The binder covers a helical face of a bacterial bAvd-like domain-containing protein, a surface where leucines, isoleucines and aromatic rings lie among charged side chains.

The target sequence is: MRSYDTYKRIVDVTIDLPKRWKYGIGLSIEQSILSCLEELVMAKNAPRSLKAAYLIRASSHLEVTTLKMRLLLELKLANETKIFQIQANLEEIGRMLGGWLKSTQSL

The starting design, a 66-residue minibinder, is: MSKKEEEEEDEDLKEIIRYRMKLFKKKLKILEKSDDDGDDDEIAKKIAKKLMETVVEFFKDDDEEE

Here is the predicted structure of the unmutated complex.
Amino acid sequence: MRSYDTYKRIVDVTIDLPKRWKYGIGLSIEQSILSCLEELVMAKNAPRSLKAAYLIRASSHLEVTTLKMRLLLELKLANETKIFQIQANLEEIGRMLGGWLKSTQSL
Amino acid sequence: MSKKEEEEEDEDLKEIIRYRMKLFKKKLKILEKSDDDGDDDEIAKKIAKKLMETVVEFFKDDDEEE
């Protein structure tokens, strides 16, 4: 039983609830941001006719990240000022993705 | 579960986060070194840089020790 996935052990066994939530949701947030980056690389490399699909996927990952930030705020698992700063960053990224998507779909 | 065991697993989690940040940085470097100078390349780099800054800012408190 000692060689199991470190994630599962941390979640299930050892950390009080606030710390466990912080690390669990933190890794989930990093995953969604990494997924967004991967879709950006795909959009950059894709033919023009396919770029919109990758940009929509990137925007979806960004929206999920924003929901996870709201969860952190509602559960009081992180400093509110920090969350607001991160949400401002995500909004700027959303505007840039929206502009890129619009550019791809129009002349 | 003792405090010592919690600290050991906390260090394991921090190591996983560091590894993923390294992968993120590697992907960002690949994008930054692209020879494609098109408008899409520039917007992709700008967005990727902002994403990296966001990730670094978010994890700052988890790794802040004196």

Two binder helices lie against this face. Every structure and every effect on binding here is a computer prediction, not a measurement. Each trial alters the current lead, initially the starting design. Changed residues always belong to the binder, and target residues are marked as such.

Is I16M/L31Q predicted to be a weaker or stronger partner for the target? Weaker, it appears. In the first helix, I16 grazes target L27 and L31 rests against target K44. The variant cannot be placed reliably, so its contacts are unknown, though polar glutamine may be a poor substitute for leucine.

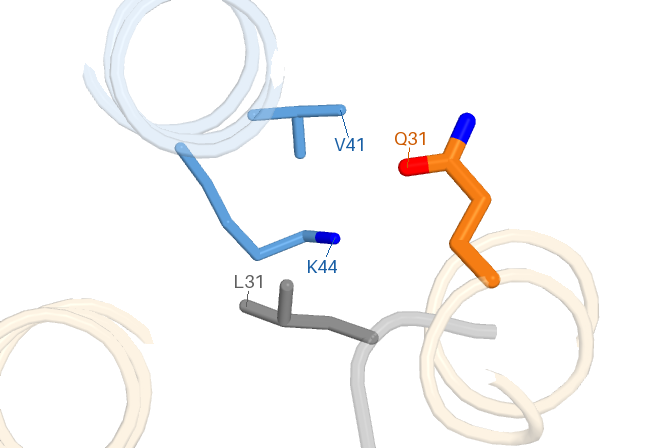
L31Q near target V41 and K44, overlaid on the earlier pose, with the old side chain gray, the new one orange and target residues blue. Each close-up shows one of several predicted models, with close polar atoms joined by dashes; the text counts only contacts that most of the models share.

Is F24N/K50A predicted to strengthen or weaken binding? To weaken it. F24, in the first helix, covers target I33, L34 and L37. K50, in the second, lies along target N89, I93 and M96 and forms a salt bridge with target E92. No dependable pose emerges, and either lost side chain could be responsible.

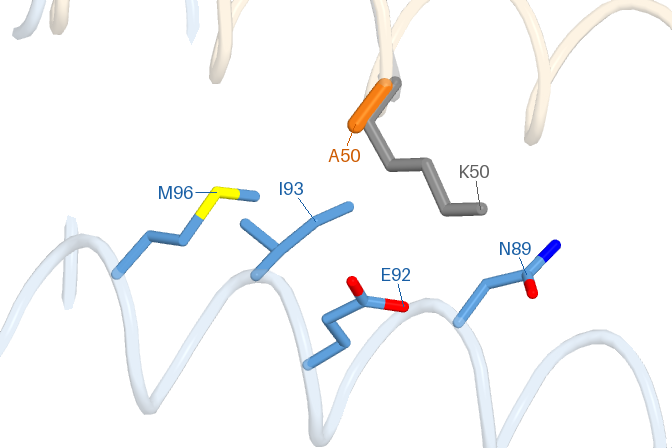
K50A beside target N89, E92, I93 and M96.

Does F58H/D61E/D62M bring stronger predicted binding than the current lead? No, it is about the same, and the lead stays. Late in the second helix, H58 gives up phenylalanine's contacts with target M69, L72 and I86 but hydrogen-bonds to the backbone of target G26. The longer E61 reaches target A78 and N79 and pairs with target K82. M62 trades a salt bridge with target K22 for nonpolar contact. Gains and losses may cancel.

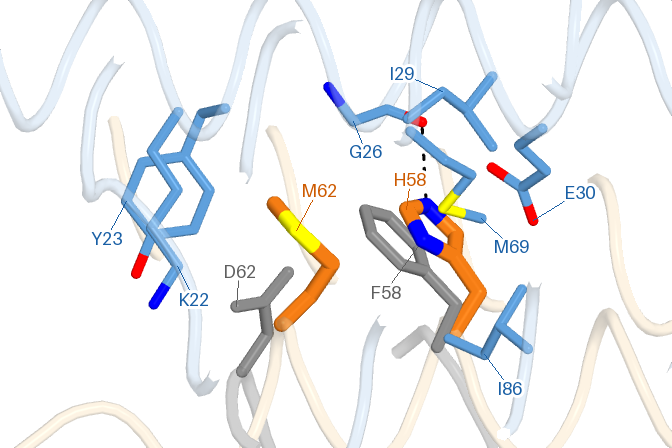
F58H and D62M among target K22, G26, I29, M69 and I86.

Is A48R/D62E worse in predicted binding than the current lead? Yes, far worse, with no trustworthy pose. Glutamate preserves the charge that D62 offers target K22. The likelier problem is position 48 in the second helix, where a small alanine just reaches target L37 and L40 and a bulky, charged arginine may not fit.

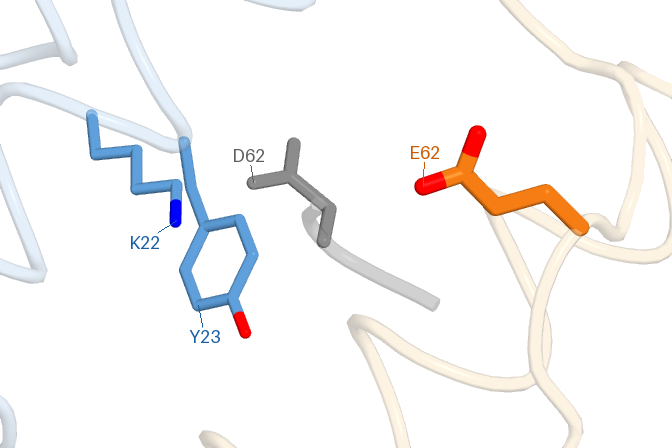
D62E near target K22 and Y23, overlaid on the earlier pose.

Does L13F/F24E/F59L count as a gain, a loss or neutral for predicted binding? A loss. In the lead, L13 touches target Y23 and F59 meets target G26 and E30. The variant's placement is uncertain, but a charge replacing F24 beside nonpolar target I33, L34 and L37 is a plausible cause.

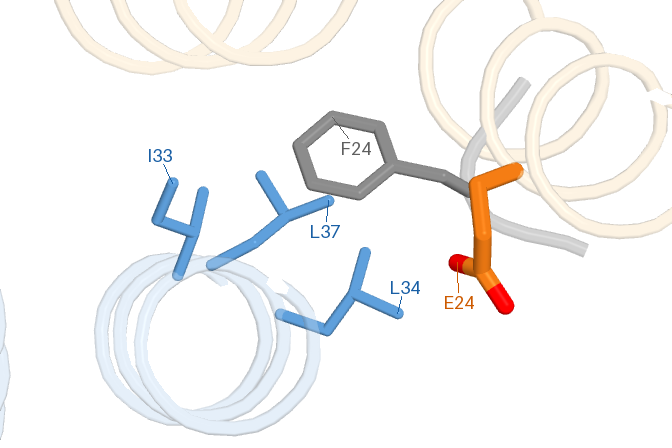
F24E facing target I33, L34 and L37.

Does L13F/I43F make a weaker or stronger partner in the prediction? Stronger, and it becomes the current lead. In the first helix, F13 extends leucine's contact with target Y23 to target K22 and L27. In the second, F43 exchanges target M96 for G99 while staying against target W100. Both rings sit beside target aromatics, which may outweigh the loss of binder D62's salt bridge with target K22. Neither change can be credited alone.

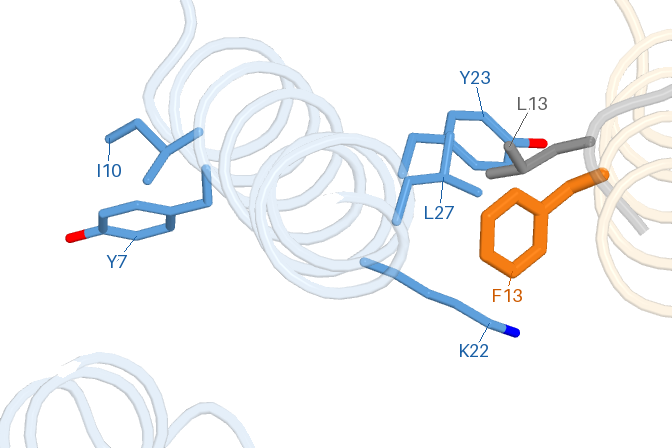
L13F beside target K22, Y23 and L27.

Should F13P/T54H strengthen or weaken binding? It is predicted to weaken it sharply, leaving no credible pose. Proline removes the ring against target Y23 and tends to disrupt helices. Histidine also adds bulk in the second helix, where T54 sits against target I86 and N89.

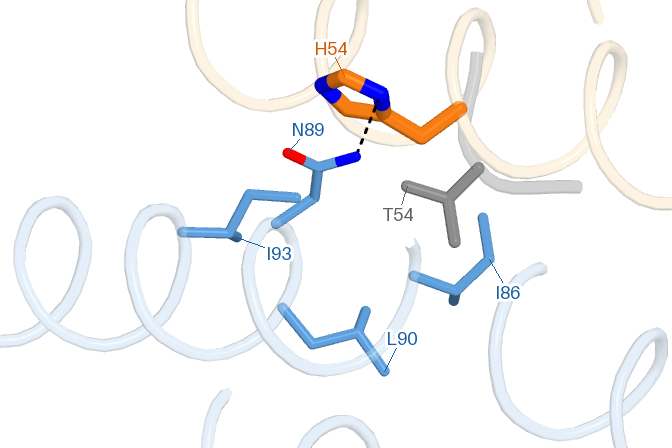
T54H near target I86, N89, L90 and I93.

Does E6R/I16V improve on the current lead's predicted binding? No, it roughly matches it and is not kept. Near the binder's start, R6 removes a like-charge pairing with target D16 and makes a backbone hydrogen bond with target K19. V16 only brushes target L27, as isoleucine does. These peripheral differences seem to matter little.

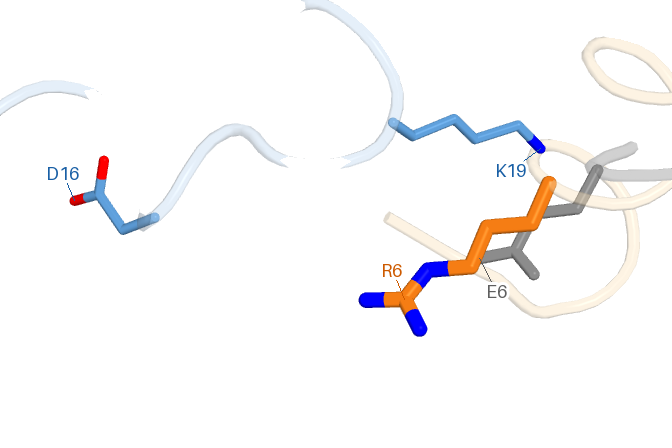
E6R near target D16 and K19.

Is D41N/L51G expected to bind less well than the current lead? Yes, it is worse. N41 still touches target K44, though without a charge. In the middle of the second helix, L51 nestles among target I33, C36, L37 and I93, whereas glycine retains only faint contact with the isoleucines. An unfilled hydrophobic space and a floppier helix probably contribute.

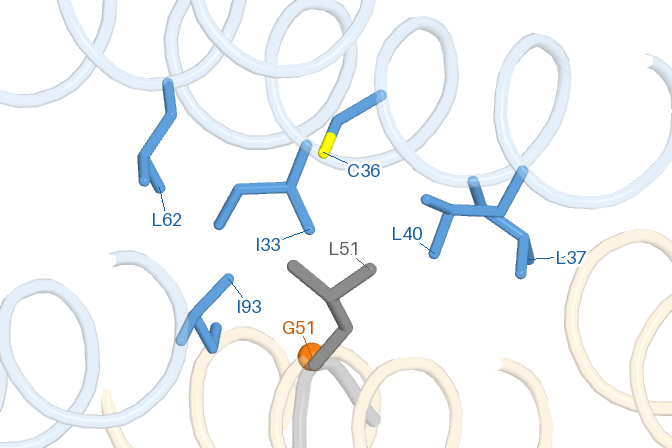
L51G amid target I33, C36, L37 and I93.

Is F59A/K60E a predicted gain, a loss or neutral? A loss. F59 lies against target G26 and E30, while alanine hardly reaches the latter. Position 60 keeps its backbone hydrogen bond with target K82 despite the reversed charge. New hydrogen bonds from binder K50 and E57 to target N89 apparently do not make up for the missing ring.

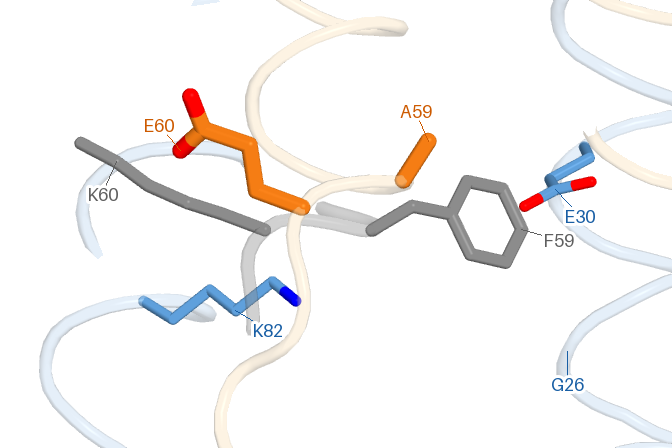
F59A and K60E near target G26, E30 and K82.

Would R20L/F58H be a weaker or stronger partner? Much weaker, the prediction suggests, with no reliable placement. Leucine cannot reproduce the salt bridge between R20, in the first helix, and target E30. Since F58H also appears in an earlier neutral variant, suspicion falls on R20L, although that variant has other changes that could compensate for the histidine.

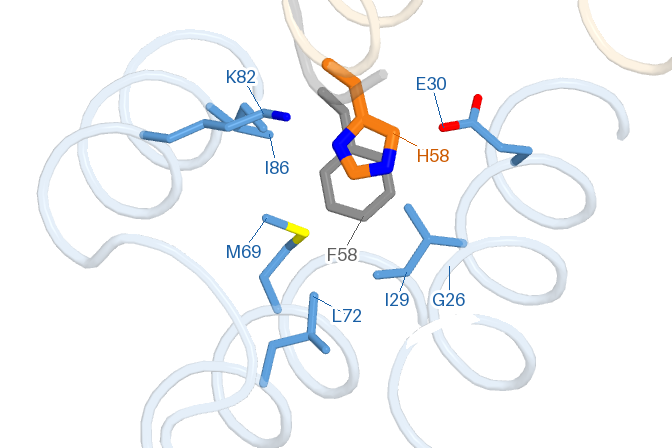
F58H among target G26, I29, M69, L72 and K82.

Is F13Y/F43L/L51V predicted to tighten or loosen binding? To loosen it greatly. Tyrosine adds a hydroxyl near target Y23 and L27, leucine removes the ring beside target W100, and valine shortens the reach toward target I33, L37 and I93. Each looks conservative, and without a dependable pose their effects cannot be separated.

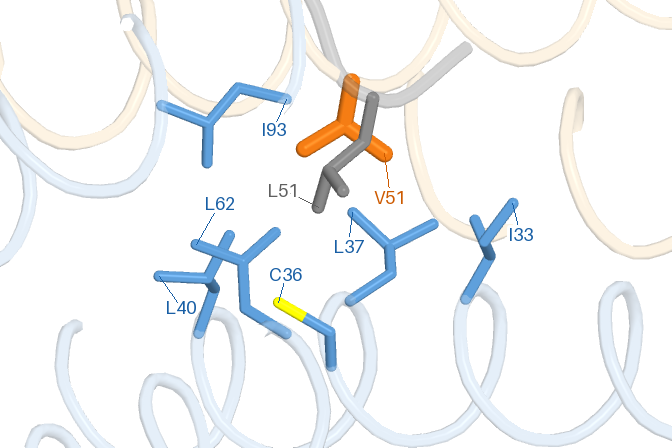
L51V amid target I33, C36, L37 and I93.

Does F24E/F58L give stronger modelled binding than the current lead? No, it weakens. E24 keeps contact with target L34 but loses target I33 and L37. L58 touches target I29 and I86 but misses target G26, M69 and L72. Both cover less nonpolar surface, and every variant so far that replaces F24 with a polar residue fares worse.

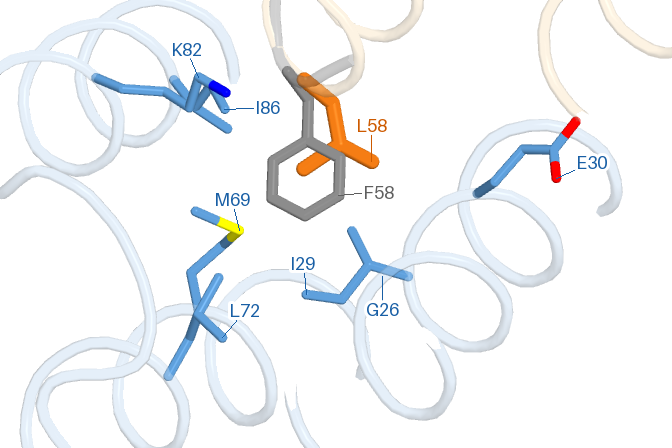
F58L among target G26, I29, M69, L72 and I86.

Is I17V/I47V a poorer binder than the current lead in the prediction? Yes, it is worse. Each change removes just one carbon. V17 loses a faint first-helix contact with target L27. In the second helix, V47 still meets target L40, M96 and L97 but no longer reaches target W100, suggesting that side-chain length matters here.

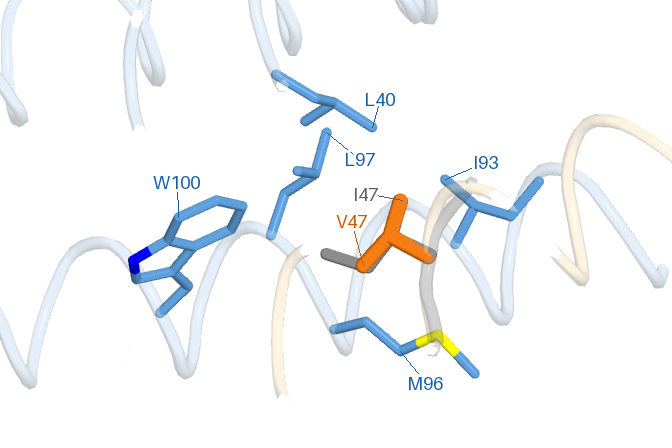
I47V beside target L40, M96, L97 and W100.

Is I17Q/L28I/L31Y a gain, a loss or neutral for computed binding? A large loss, with no convincing pose. In the lead's first helix, I17 and L28 skim target L27 and L37, respectively, and L31 meets target K44. These modest contacts do not explain so large a drop, though added polarity or bulk might disturb the helix's fit.

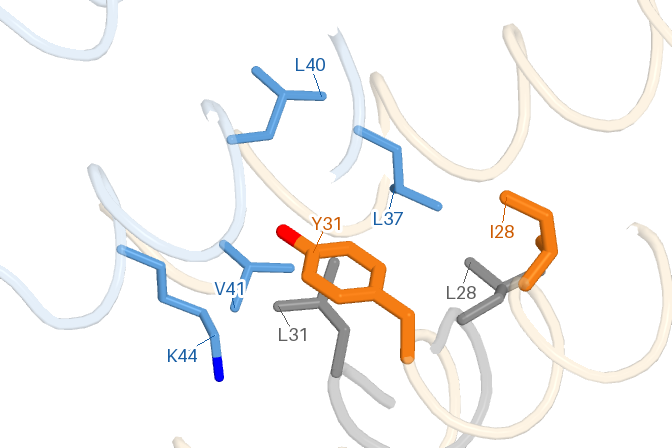
L31Y and L28I near target L37, L40, V41 and K44.

Is F13L/K60P predicted to be a weaker or stronger partner? Weaker. Leucine at 13 keeps target Y23 but loses target K22 and L27. Proline at 60 loses the backbone hydrogen bond with target K82 and may distort the second helix. The result fits a preference for phenylalanine at 13 without isolating it.

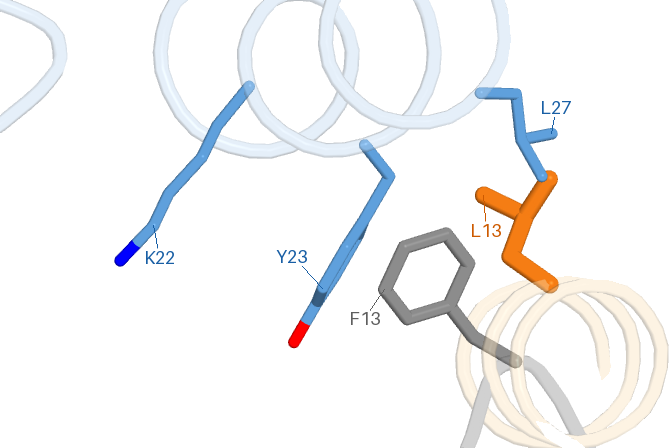
F13L beside target K22, Y23 and L27.

Is I30E/D62M/E66A expected to strengthen or weaken binding? To strengthen it, and this becomes the current lead. E30, late in the first helix, touches target V41, whereas isoleucine has no steady contact. M62 gives up a salt bridge with target K82 to lie against target K22, whose long carbon chain can suit methionine. The tail position, 66, has no steady contact before or after. Binder K27, L28 and L31 also gain contacts with target V41 or L37 as several with target K44 disappear, so a resettled first helix may contribute.

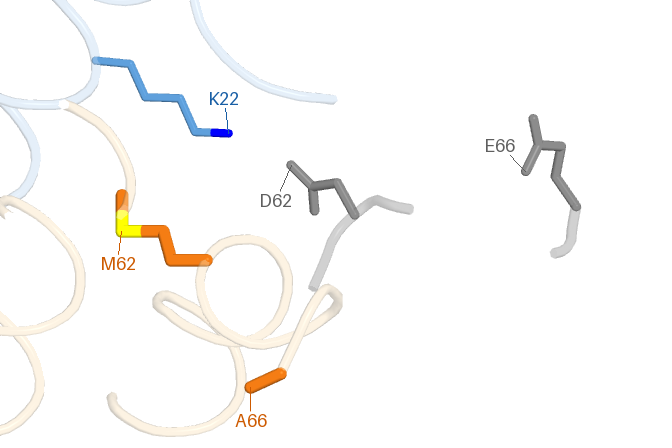
D62M and E66A, shown with target K22.

Does D40M/V55K raise predicted binding above the current lead's? No, it falls steeply. At the start of the second helix, M40 touches target W100 and T104 but loses aspartate's salt bridge with target K51 and hydrogen bond to target W100. K55 leaves valine's nonpolar partner, target I33, and pairs with target E30. That new salt bridge apparently cannot repay the losses.

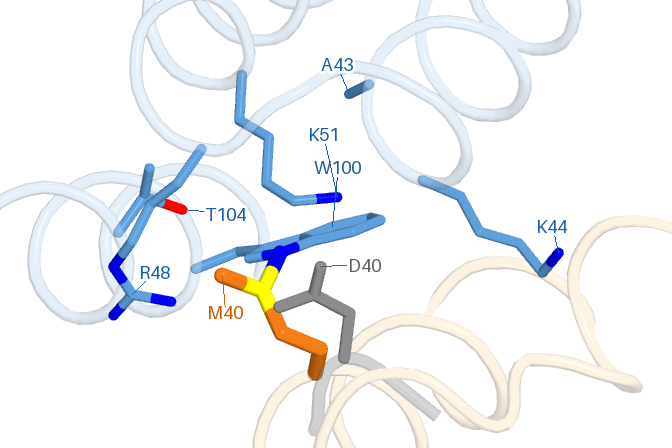
D40M near target K51, W100 and T104.

Is E9M/D61E worse than the current lead in predicted binding? No, it is better, and both changes are kept. E9 has no steady contact, but M9 lies against target K19, R20 and Y23, probably extending the first helix's nonpolar coverage. E61 replaces aspartate's salt bridge to target K82 with contacts across target A78, N79 and K82, including a hydrogen bond to the backbone of target N79. Either change, or both, may account for the gain.

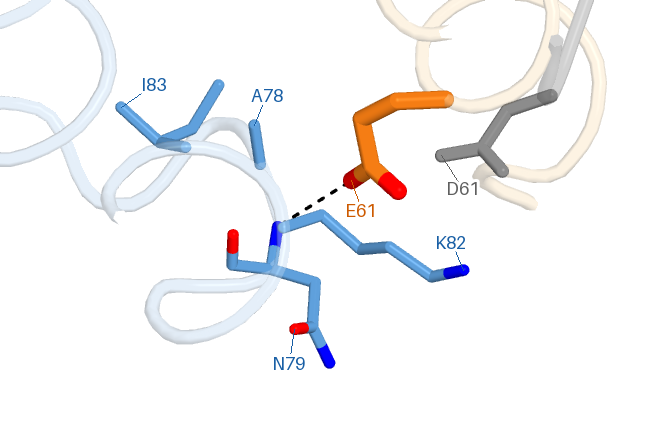
D61E beside target A78, N79, K82 and I83.

This variant is the best design overall, with a confidently modelled interface and far better predicted binding than the start. It carries E9M/L13F/I30E/I43F/D61E/D62M/E66A.

Its sequence is: MSKKEEEEMDEDFKEIIRYRMKLFKKKLKELEKSDDDGDDDEFAKKIAKKLMETVVEFFKEMDEEA

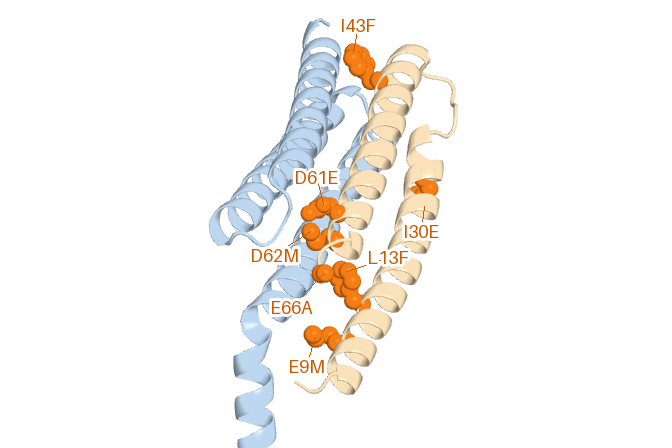
The whole final complex, with the target pale blue, the binder pale orange and side chains that differ from the start as orange spheres.

The predictions favor a binder that fills this target's nonpolar surface with well-sized side chains, although every trial combines changes and so leaves individual preferences as inferences. In the first helix, they favor methionine at 9 and phenylalanine at 13 around target Y23, and phenylalanine at 24 over target I33 and L37. In the second, they favor phenylalanine at 43 and isoleucine at 47 by target W100, leucine at 51 by target I93, valine at 55 by target I33, and phenylalanines at 58 and 59 around target G26, I29 and E30. Histidine at 58 is tolerated in one combination.

Around that core, the favored designs keep binder R20 paired with target E30, binder D40 with target K51 and W100, and binder K50 with target E92. At the far end, glutamate at 61 reaches the target loop at A78 and N79, and methionine at 62 covers target K22. The predictions argue against shrinking the core side chains, putting polar or charged groups at 24 or 55, crowding position 48, or introducing proline into either helix.